The target is a glutaredoxin domain-containing protein from Thermoplasmata.

Target sequence: MTEIKLFTKNDCGKCDFVKERMPKGLEVEYYNVDTADGLAEGAFYEVLDKGFPVLVVDESIVAEDGSPVLKKLQELAGHK

Starting minibinder sequence: NEEIIRLVERVVETLRKKRRKFRDSPEVREKLLNTVRALKKYFRERISDPELLRRVDSILDELIRELQ

This is the structural model for those sequences.
């Protein structure tokens, strides 16, 4: 099963942009790095120094920043 | 100050849970060591109070010791 993790932070307009436009049919784990669990997860997947939001699929960073992350999510959902 | 300490303690607890979830191996320990080192850098860049930073480092160093 493909594991999709979206890392966000507080006060992040690009994060809001992606969340508002999340394609249907994806099972996405949401992690806010301003929480304890999100920070630990973000550090583990090496996202803390990237441009937010950060998309991790199956243990690998596949996109960062709003538009590239949204495009990748649309591709994963079978972009129509 | 105590909010940050509680945050760090919860972060360490979360990482201990990851260690228990994965079987203990040199690869898992190395990944977690790198994770803790990244967290030390993260807090060094965000905490200006040297006493608070020392407390945070102490908690993180305890986990480093466990992983070595």
């Amino acid at each position: 099963m493909t594991e999709i993790k979206l890392f966000t932070k507080n006060d992040c307009g690009k994060c809001d942009f992606v969340k508002e436009r999340m394609p249907k049919g994806l099972e996405v784990e949401y992690y806010n790095v301003d929480t304890a669990d999100g920070l630990a997860e973000g550090a583990f997947y090496e996202v803390l120094d990237k441009g937010f939001p950060v998309l991790v699929v199956d243990e690998s960073i596949v996109a960062e920043d709003g538009s590239p992350v949204l495009k990748k999510l649309q591709e994963l959902a079978g972009h129509k | 100050n105590e909010e940050i300490i509680r945050l760090v303690e919860r972060v360490v607890e979360t990482l201990r849970k990851k260690r228990r979830k994965f079987r203990d191996s040199p690869e898992v320990r190395e990944k977690l060591l790198n994770t803790v080192r990244a967290l030390k850098k993260y807090f060094r860049e965000r905490i200006s109070d040297p006493e608070l930073l020392r407390r945070v480092d102490s908690i993180l160093d305890e986990l480093i010791r466990e992983l070595q």

Every structure and every change in binding here comes from prediction, not measurement.

## Trial 1: Leu39

Problem: Characterise the binding outcome of phenylalanine in place of the binder's Leu39, with the starting design as the baseline.

Solution: Impaired binding is predicted. The leucine, on helix 2, rests against the target's Leu39 and Ala43. Phenylalanine also reaches target Ala40, but binder Val11 loses target Ala36 and binder Phe43 loses target Leu39. The ring may be propping the surfaces apart.

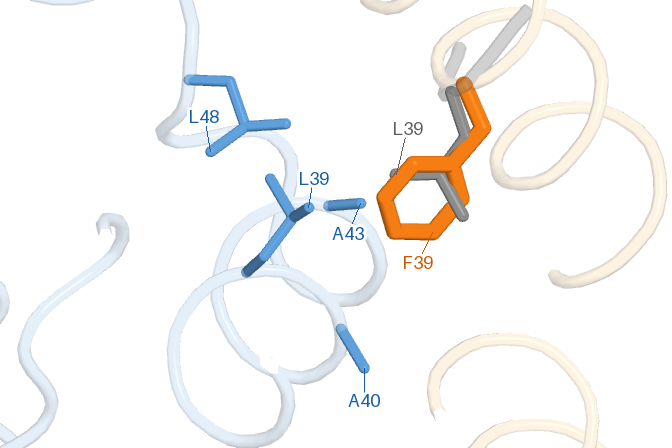
Phenylalanine (orange) in place of binder Leu39 (gray), with target Leu39, Ala40, Ala43 and Leu48 (blue). In every panel, a dashed line is a polar contact in that particular model; the discussion ignores those that don't recur across predictions.

## Trial 2: Phe22 and Phe43

Problem: Is the binder upgraded by tryptophan in place of Phe22 and glutamate in place of Phe43?

Solution: No, this is a predicted downgrade. Tryptophan turns the binder loop's glancing contact with target Phe44 into real packing, but glutamate only grazes target Leu39, where Phe43 packs. Putting a charge beside that hydrophobic residue may outweigh any gain.

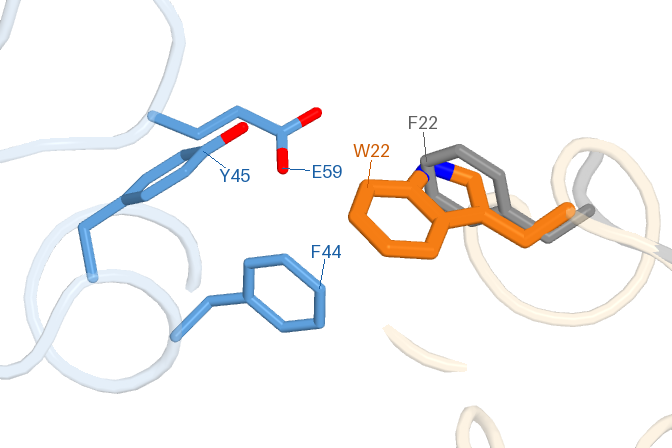
Tryptophan in place of binder Phe22, with target Phe44, Tyr45 and Glu59.

## Trial 3: Lys18 and Leu39

Problem: If the binder carries leucine in place of Lys18 and valine in place of Leu39, does its binding get stronger?

Solution: No, predicted binding stays about the same, and the baseline stands. On helix 1, leucine still lies against target Glu41 and Phe44 but gives up the salt bridge to Glu41. The shorter valine loses target Leu39 and only brushes Ala43. The contacts do not explain why these losses cost so little.

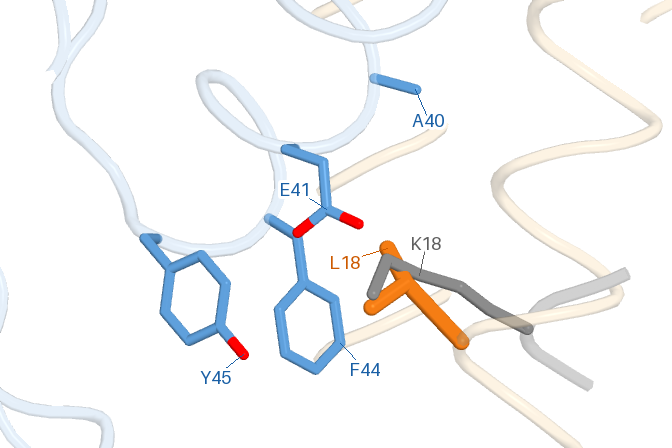
Leucine in place of binder Lys18, with target Ala40, Glu41, Phe44 and Tyr45.

## Trial 4: Arg10 and Thr35

Problem: Does giving the binder tryptophan in place of Arg10 and methionine in place of Thr35 strengthen or weaken the complex?

Solution: It greatly weakens the predicted complex, and no reliable arrangement emerges. In the baseline, Arg10 meets target Ala36, while Thr35 meets target Ala43 and Phe44. Either replacement could be too bulky for its site.

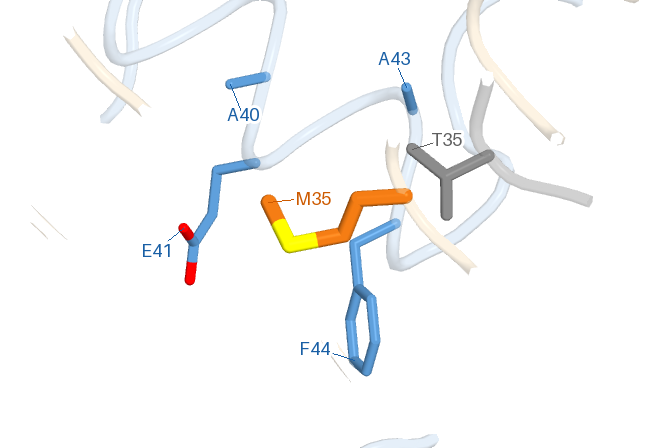
Methionine in place of binder Thr35, with target Ala40, Glu41, Ala43 and Phe44.

## Trial 5: Arg10 and Val11

Problem: Characterise the outcome for a binder with leucine in place of Arg10 and phenylalanine in place of Val11.

Solution: Predicted binding is severely impaired, and the binder's placement becomes uncertain. Both original residues touch target Ala36, and Val11 also fits against target Leu39 and Ala40. A ring may overfill that space, though losing the arginine could matter too.

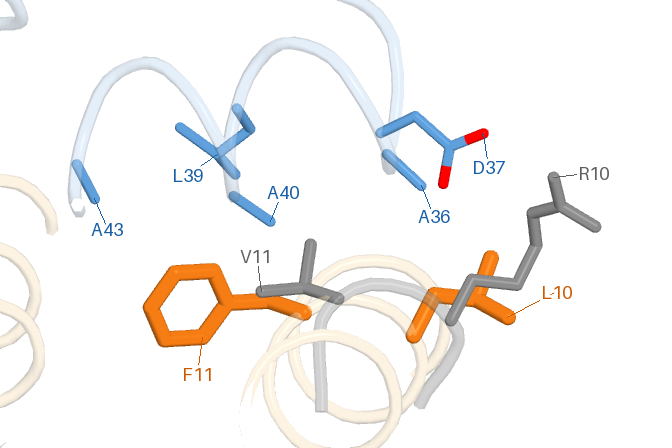
Leucine in place of binder Arg10 and phenylalanine in place of Val11, with target Ala36, Asp37, Leu39 and Ala40.

## Trial 6: Thr14

Problem: Is leucine in place of the binder's Thr14 an upgrade?

Solution: Yes, a predicted upgrade, and it joins the baseline. The threonine, on helix 1, hydrogen-bonds to target Asp37 and touches Ala40. Leucine packs against both, and binder Arg10 gains a salt bridge to Asp37. The likely benefit is more nonpolar contact, with the acid still finding a polar partner.

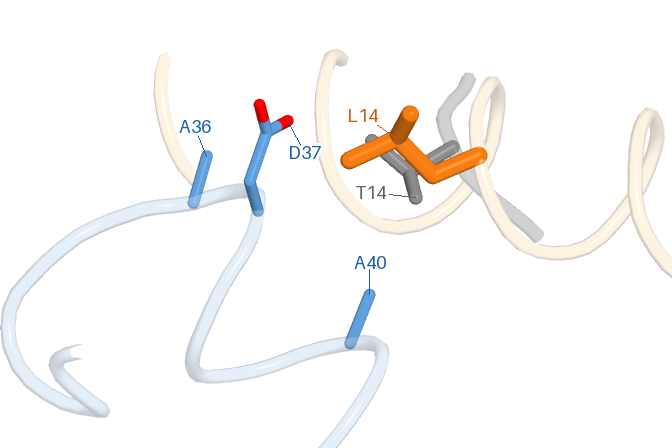
Leucine in place of binder Thr14, with target Ala36, Asp37 and Ala40.

## Trial 7: Lys18 and Val28

Problem: If the binder carries arginine in place of Lys18 and isoleucine in place of Val28, does its binding get stronger?

Solution: Yes, it is predicted to get stronger, and both replacements are kept. Arginine preserves the salt bridge to target Glu41 and the contact with Phe44. Neither side chain at binder position 28, on helix 2, touches the target consistently. These unchanged contacts explain neither the gain nor which replacement supplies it.

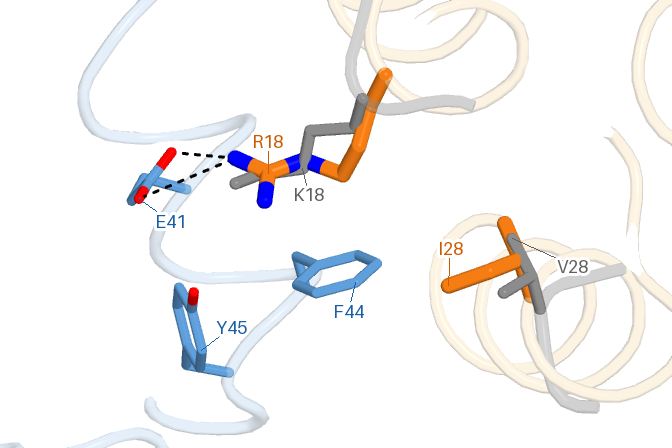
Arginine in place of binder Lys18 and isoleucine in place of Val28, with target Glu41, Phe44 and Tyr45.

## Trial 8: Arg10 and Leu39

Problem: Does giving the binder tryptophan in place of Arg10 and histidine in place of Leu39 strengthen or weaken the complex?

Solution: It sharply weakens the modelled complex, leaving no trustworthy structure. Tryptophan cannot reproduce the arginine's salt bridge to target Asp37, and histidine brings a polar ring where leucine meets the target's nonpolar Leu39 and Ala43. Either could be responsible.

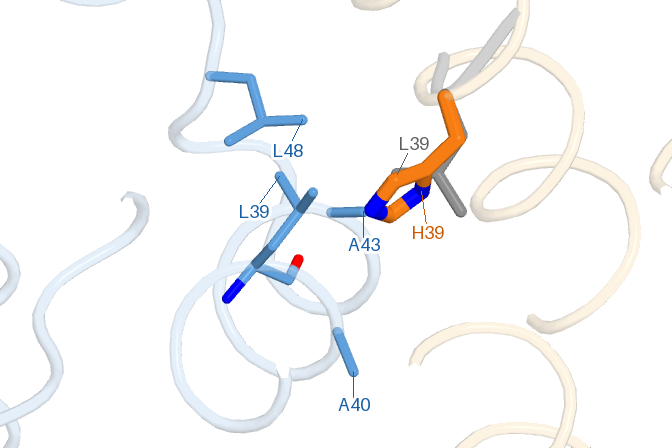
Histidine in place of binder Leu39, laid onto the earlier design's pose, with target Leu39, Ala40, Ala43 and Leu48.

## Trial 9: Val11 and Arg18

Problem: Characterise the outcome for a binder with methionine in place of Val11 and alanine in place of Arg18.

Solution: Greatly impaired binding is predicted, with no dependable picture of the new contacts. Methionine may crowd the valine's site among target Ala36, Leu39 and Ala40. Alanine lacks both the charge that pairs with target Glu41 and the length that reaches Phe44.

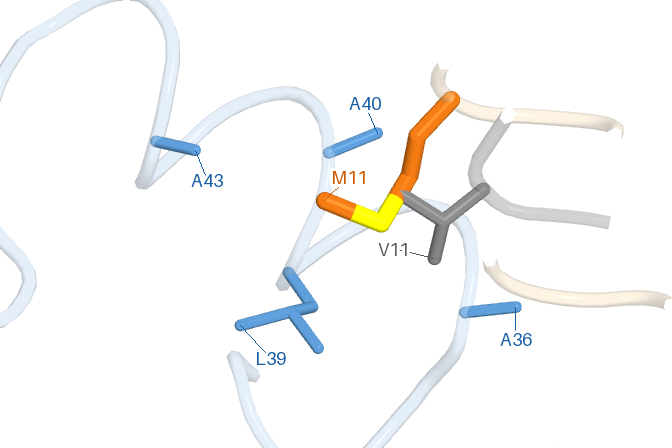
Methionine in place of binder Val11, with target Ala36, Leu39, Ala40 and Ala43.

## Trial 10: Phe43

Problem: Is glutamine in place of the binder's Phe43 an upgrade?

Solution: No, a computed downgrade. Glutamine scarcely reaches target Leu39, and a new contact between binder Ile28 and target Phe44 does not compensate. Like glutamate earlier, it seems too polar to substitute for the ring's hydrophobic packing.

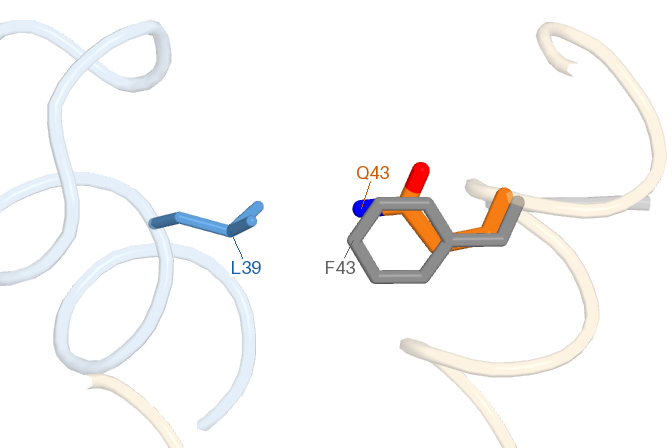
Glutamine in place of binder Phe43, with target Leu39.

## Trial 11: Arg18

Problem: If the binder carries leucine in place of Arg18, does its binding get stronger?

Solution: No, it is predicted to weaken greatly. Leucine keeps the contact with target Phe44 but loses the salt bridge to Glu41. That suggests charge matters in this baseline. Yet leucine here is tolerated in trial 3, where several other residues differ, so the salt bridge cannot be the whole explanation.

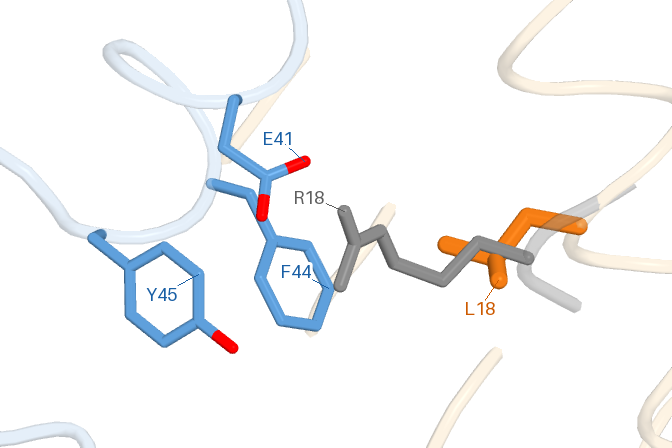
Leucine in place of binder Arg18, with target Glu41, Phe44 and Tyr45.

## Trial 12: Leu7

Problem: Does tryptophan in place of the binder's Leu7 strengthen or weaken the complex?

Solution: It weakens the predicted complex severely. The leucine, on helix 1, sits against target Ala36. Tryptophan only skims target Asp34, Thr35 and Ala36, and binder Val11 loses target Leu39. The large ring appears to disturb nearby packing without settling in itself.

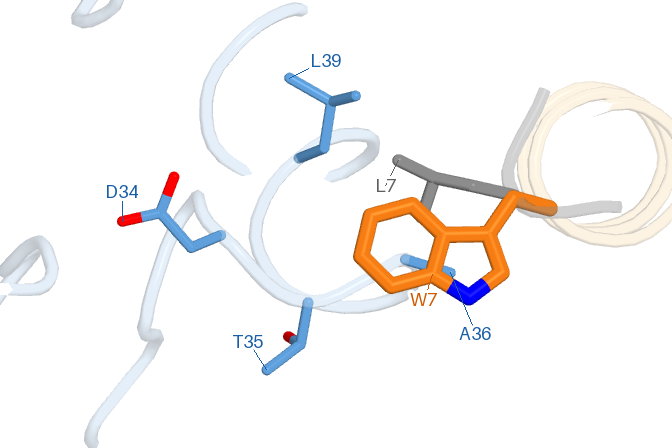
Tryptophan in place of binder Leu7, with target Asp34, Thr35, Ala36 and Leu39.

## Trial 13: Thr35

Problem: Characterise the binding outcome of phenylalanine in place of the binder's Thr35.

Solution: Computed binding is badly impaired, and the binder cannot be placed with confidence. Threonine already touches target Ala43 and Phe44, so there is probably no room for a ring. Unlike trial 4, this one isolates the position.

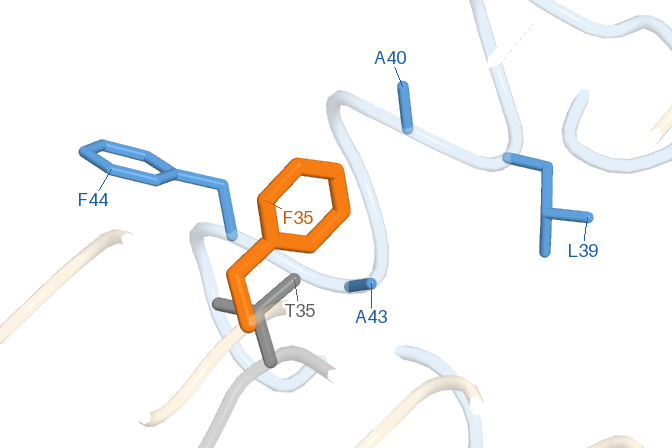
Phenylalanine in place of binder Thr35, with target Leu39, Ala40, Ala43 and Phe44.

## Trial 14: Leu14 and Leu15

Problem: Is the binder upgraded by aspartate in place of Leu14 and tyrosine in place of Leu15?

Solution: No, a large downgrade is predicted. Aspartate keeps target Ala40 but loses Ala36 and Asp37, and brings its negative charge near target Glu41. Tyrosine packs against Ala40, which Leu15 only grazes, and hydrogen-bonds to its backbone. Repulsion and lost packing plausibly outweigh that bond, though the tyrosine's bulk may also hurt.

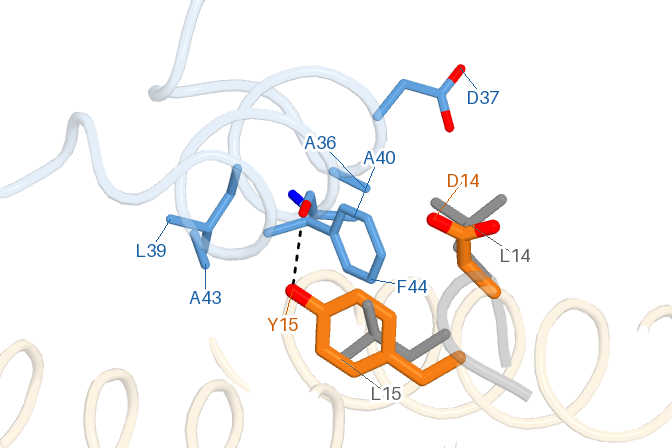
Aspartate in place of binder Leu14 and tyrosine in place of Leu15, with target residues including Ala36, Asp37 and Ala40.

## Trial 15: Arg18 and Thr35

Problem: If the binder carries lysine in place of Arg18 and alanine in place of Thr35, does its binding get stronger?

Solution: Yes, stronger binding is predicted, and both replacements enter the baseline. Lysine keeps the contacts with target Glu41 and Phe44, while alanine retains target Ala43 but not Phe44. Binder Leu15 now settles onto target Ala40, although binder Lys31 loses its salt bridge to target Glu46. Alanine may let the helices sit closer, but neither replacement is tested alone.

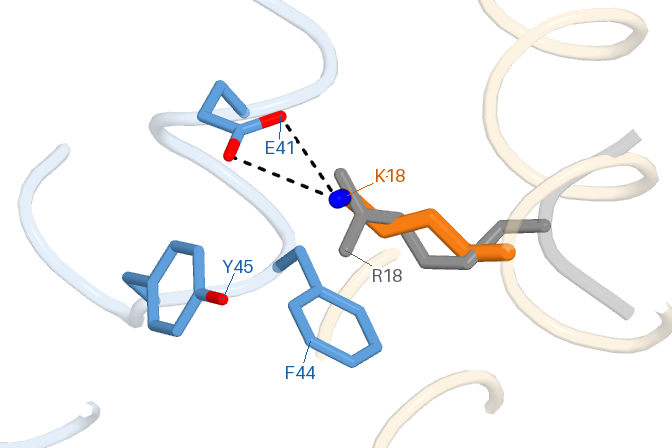
Lysine in place of binder Arg18, with target Glu41, Phe44 and Tyr45.

## Trial 16: Tyr42 and Phe43

Problem: Does giving the binder leucine in place of Tyr42 and valine in place of Phe43 strengthen or weaken the complex?

Solution: It weakens the modelled complex. Both rings on helix 2 cover target Leu39, and the tyrosine also reaches target Leu48. The new leucine only brushes target Leu39, and valine makes no lasting contact. Hydrophobicity without reach seems insufficient here.

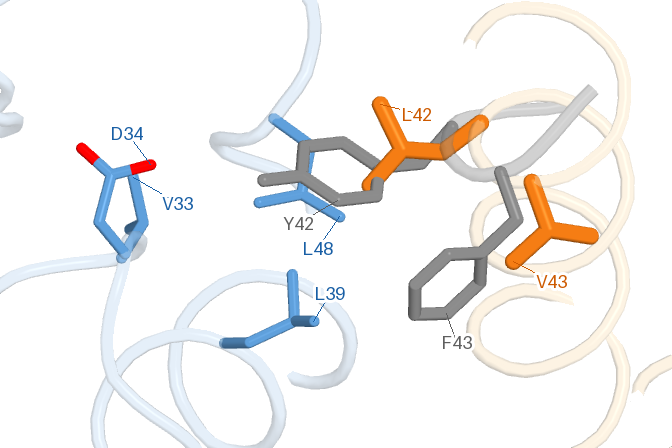
Leucine in place of binder Tyr42 and valine in place of Phe43, with target Val33, Asp34, Leu39 and Leu48.

## Trial 17: Ala35

Problem: Characterise the binding outcome of isoleucine in place of the binder's Ala35.

Solution: Predicted binding is greatly impaired. Isoleucine touches target Phe44 as well as Ala43, and binder Lys31 regains its salt bridge to target Glu46, but binder Leu15 loses its packing against target Ala40. This reverses the contact changes of trial 15, suggesting that a close fit matters more than the added contacts.

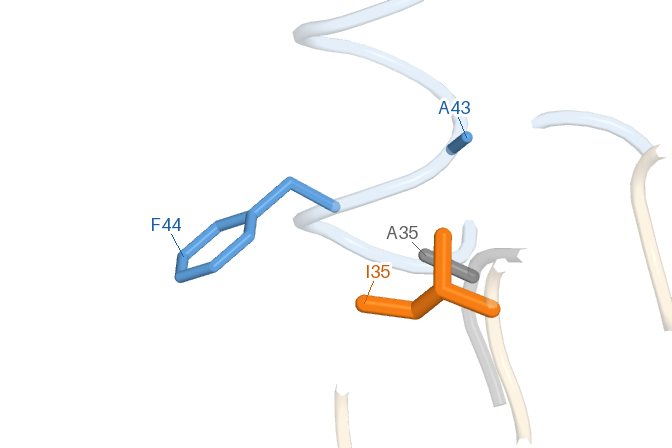
Isoleucine in place of binder Ala35, with target Ala43 and Phe44.

## Trial 18: Phe22

Problem: Is tyrosine in place of the binder's Phe22 an upgrade?

Solution: No, the prediction is more of a sidegrade, so phenylalanine stays. Either ring rests against target Phe44, and the added hydroxyl appears to gain no partner on the target.

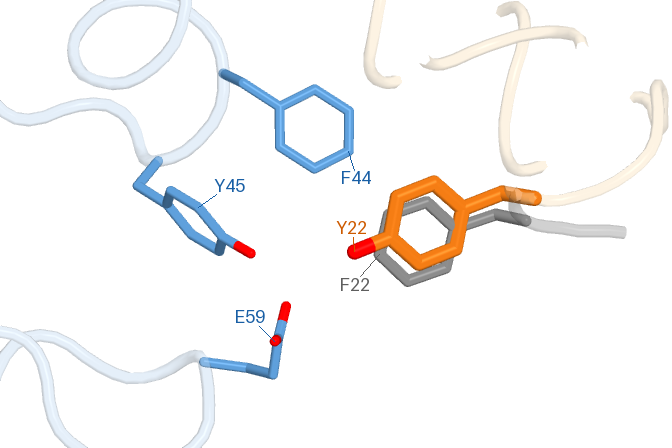
Tyrosine in place of binder Phe22, with target Phe44, Tyr45 and Glu59.

## The final design

The best design is the baseline from trial 15, predicted to bind far better than the start and modelled with a confident interface. It carries leucine in place of Thr14, isoleucine in place of Val28 and alanine in place of Thr35, with position 18 back to lysine.

Final sequence: NEEIIRLVERVVELLRKKRRKFRDSPEIREKLLNAVRALKKYFRERISDPELLRRVDSILDELIRELQ

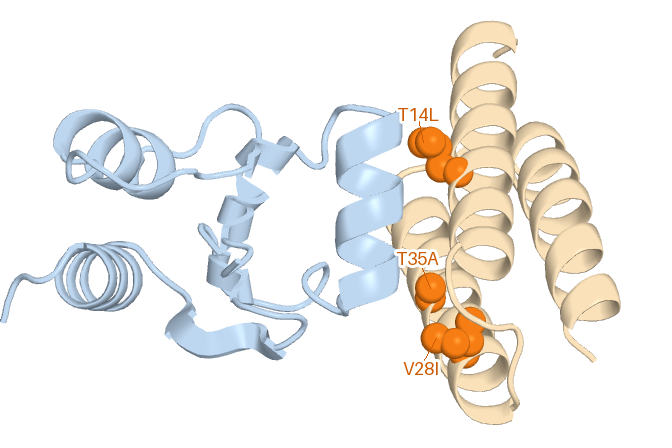
The final complex, with the target pale blue, the binder pale orange and side chains that differ from the start as orange spheres.

## What this target wants

The predictions favor two binder helices fitted closely against the target helix bearing Ala36, Ala40 and Ala43. Facing those small residues, they favor aliphatic side chains of modest size, namely binder Leu7, Val11, Leu14, Leu15 and Leu39, and a very small one at position 35. Aromatic rings suit the edges, where binder Tyr42 and Phe43 cover target Leu39, and binder Phe22 joins Lys18, Lys31 and Leu32 around target Phe44. Positive charges complement the target's acids, with binder Arg10 pairing with Asp37, and lysine or arginine at binder position 18 pairing with Glu41.

The predictions disfavor extra bulk at binder positions 7, 35 and 39, and probably 11, along with a polar side chain at 43. Losing the charge at 18 is risky, though its cost depends on context. Paired replacements also suggest avoiding an acid at 14 and shorter side chains at 42 and 43.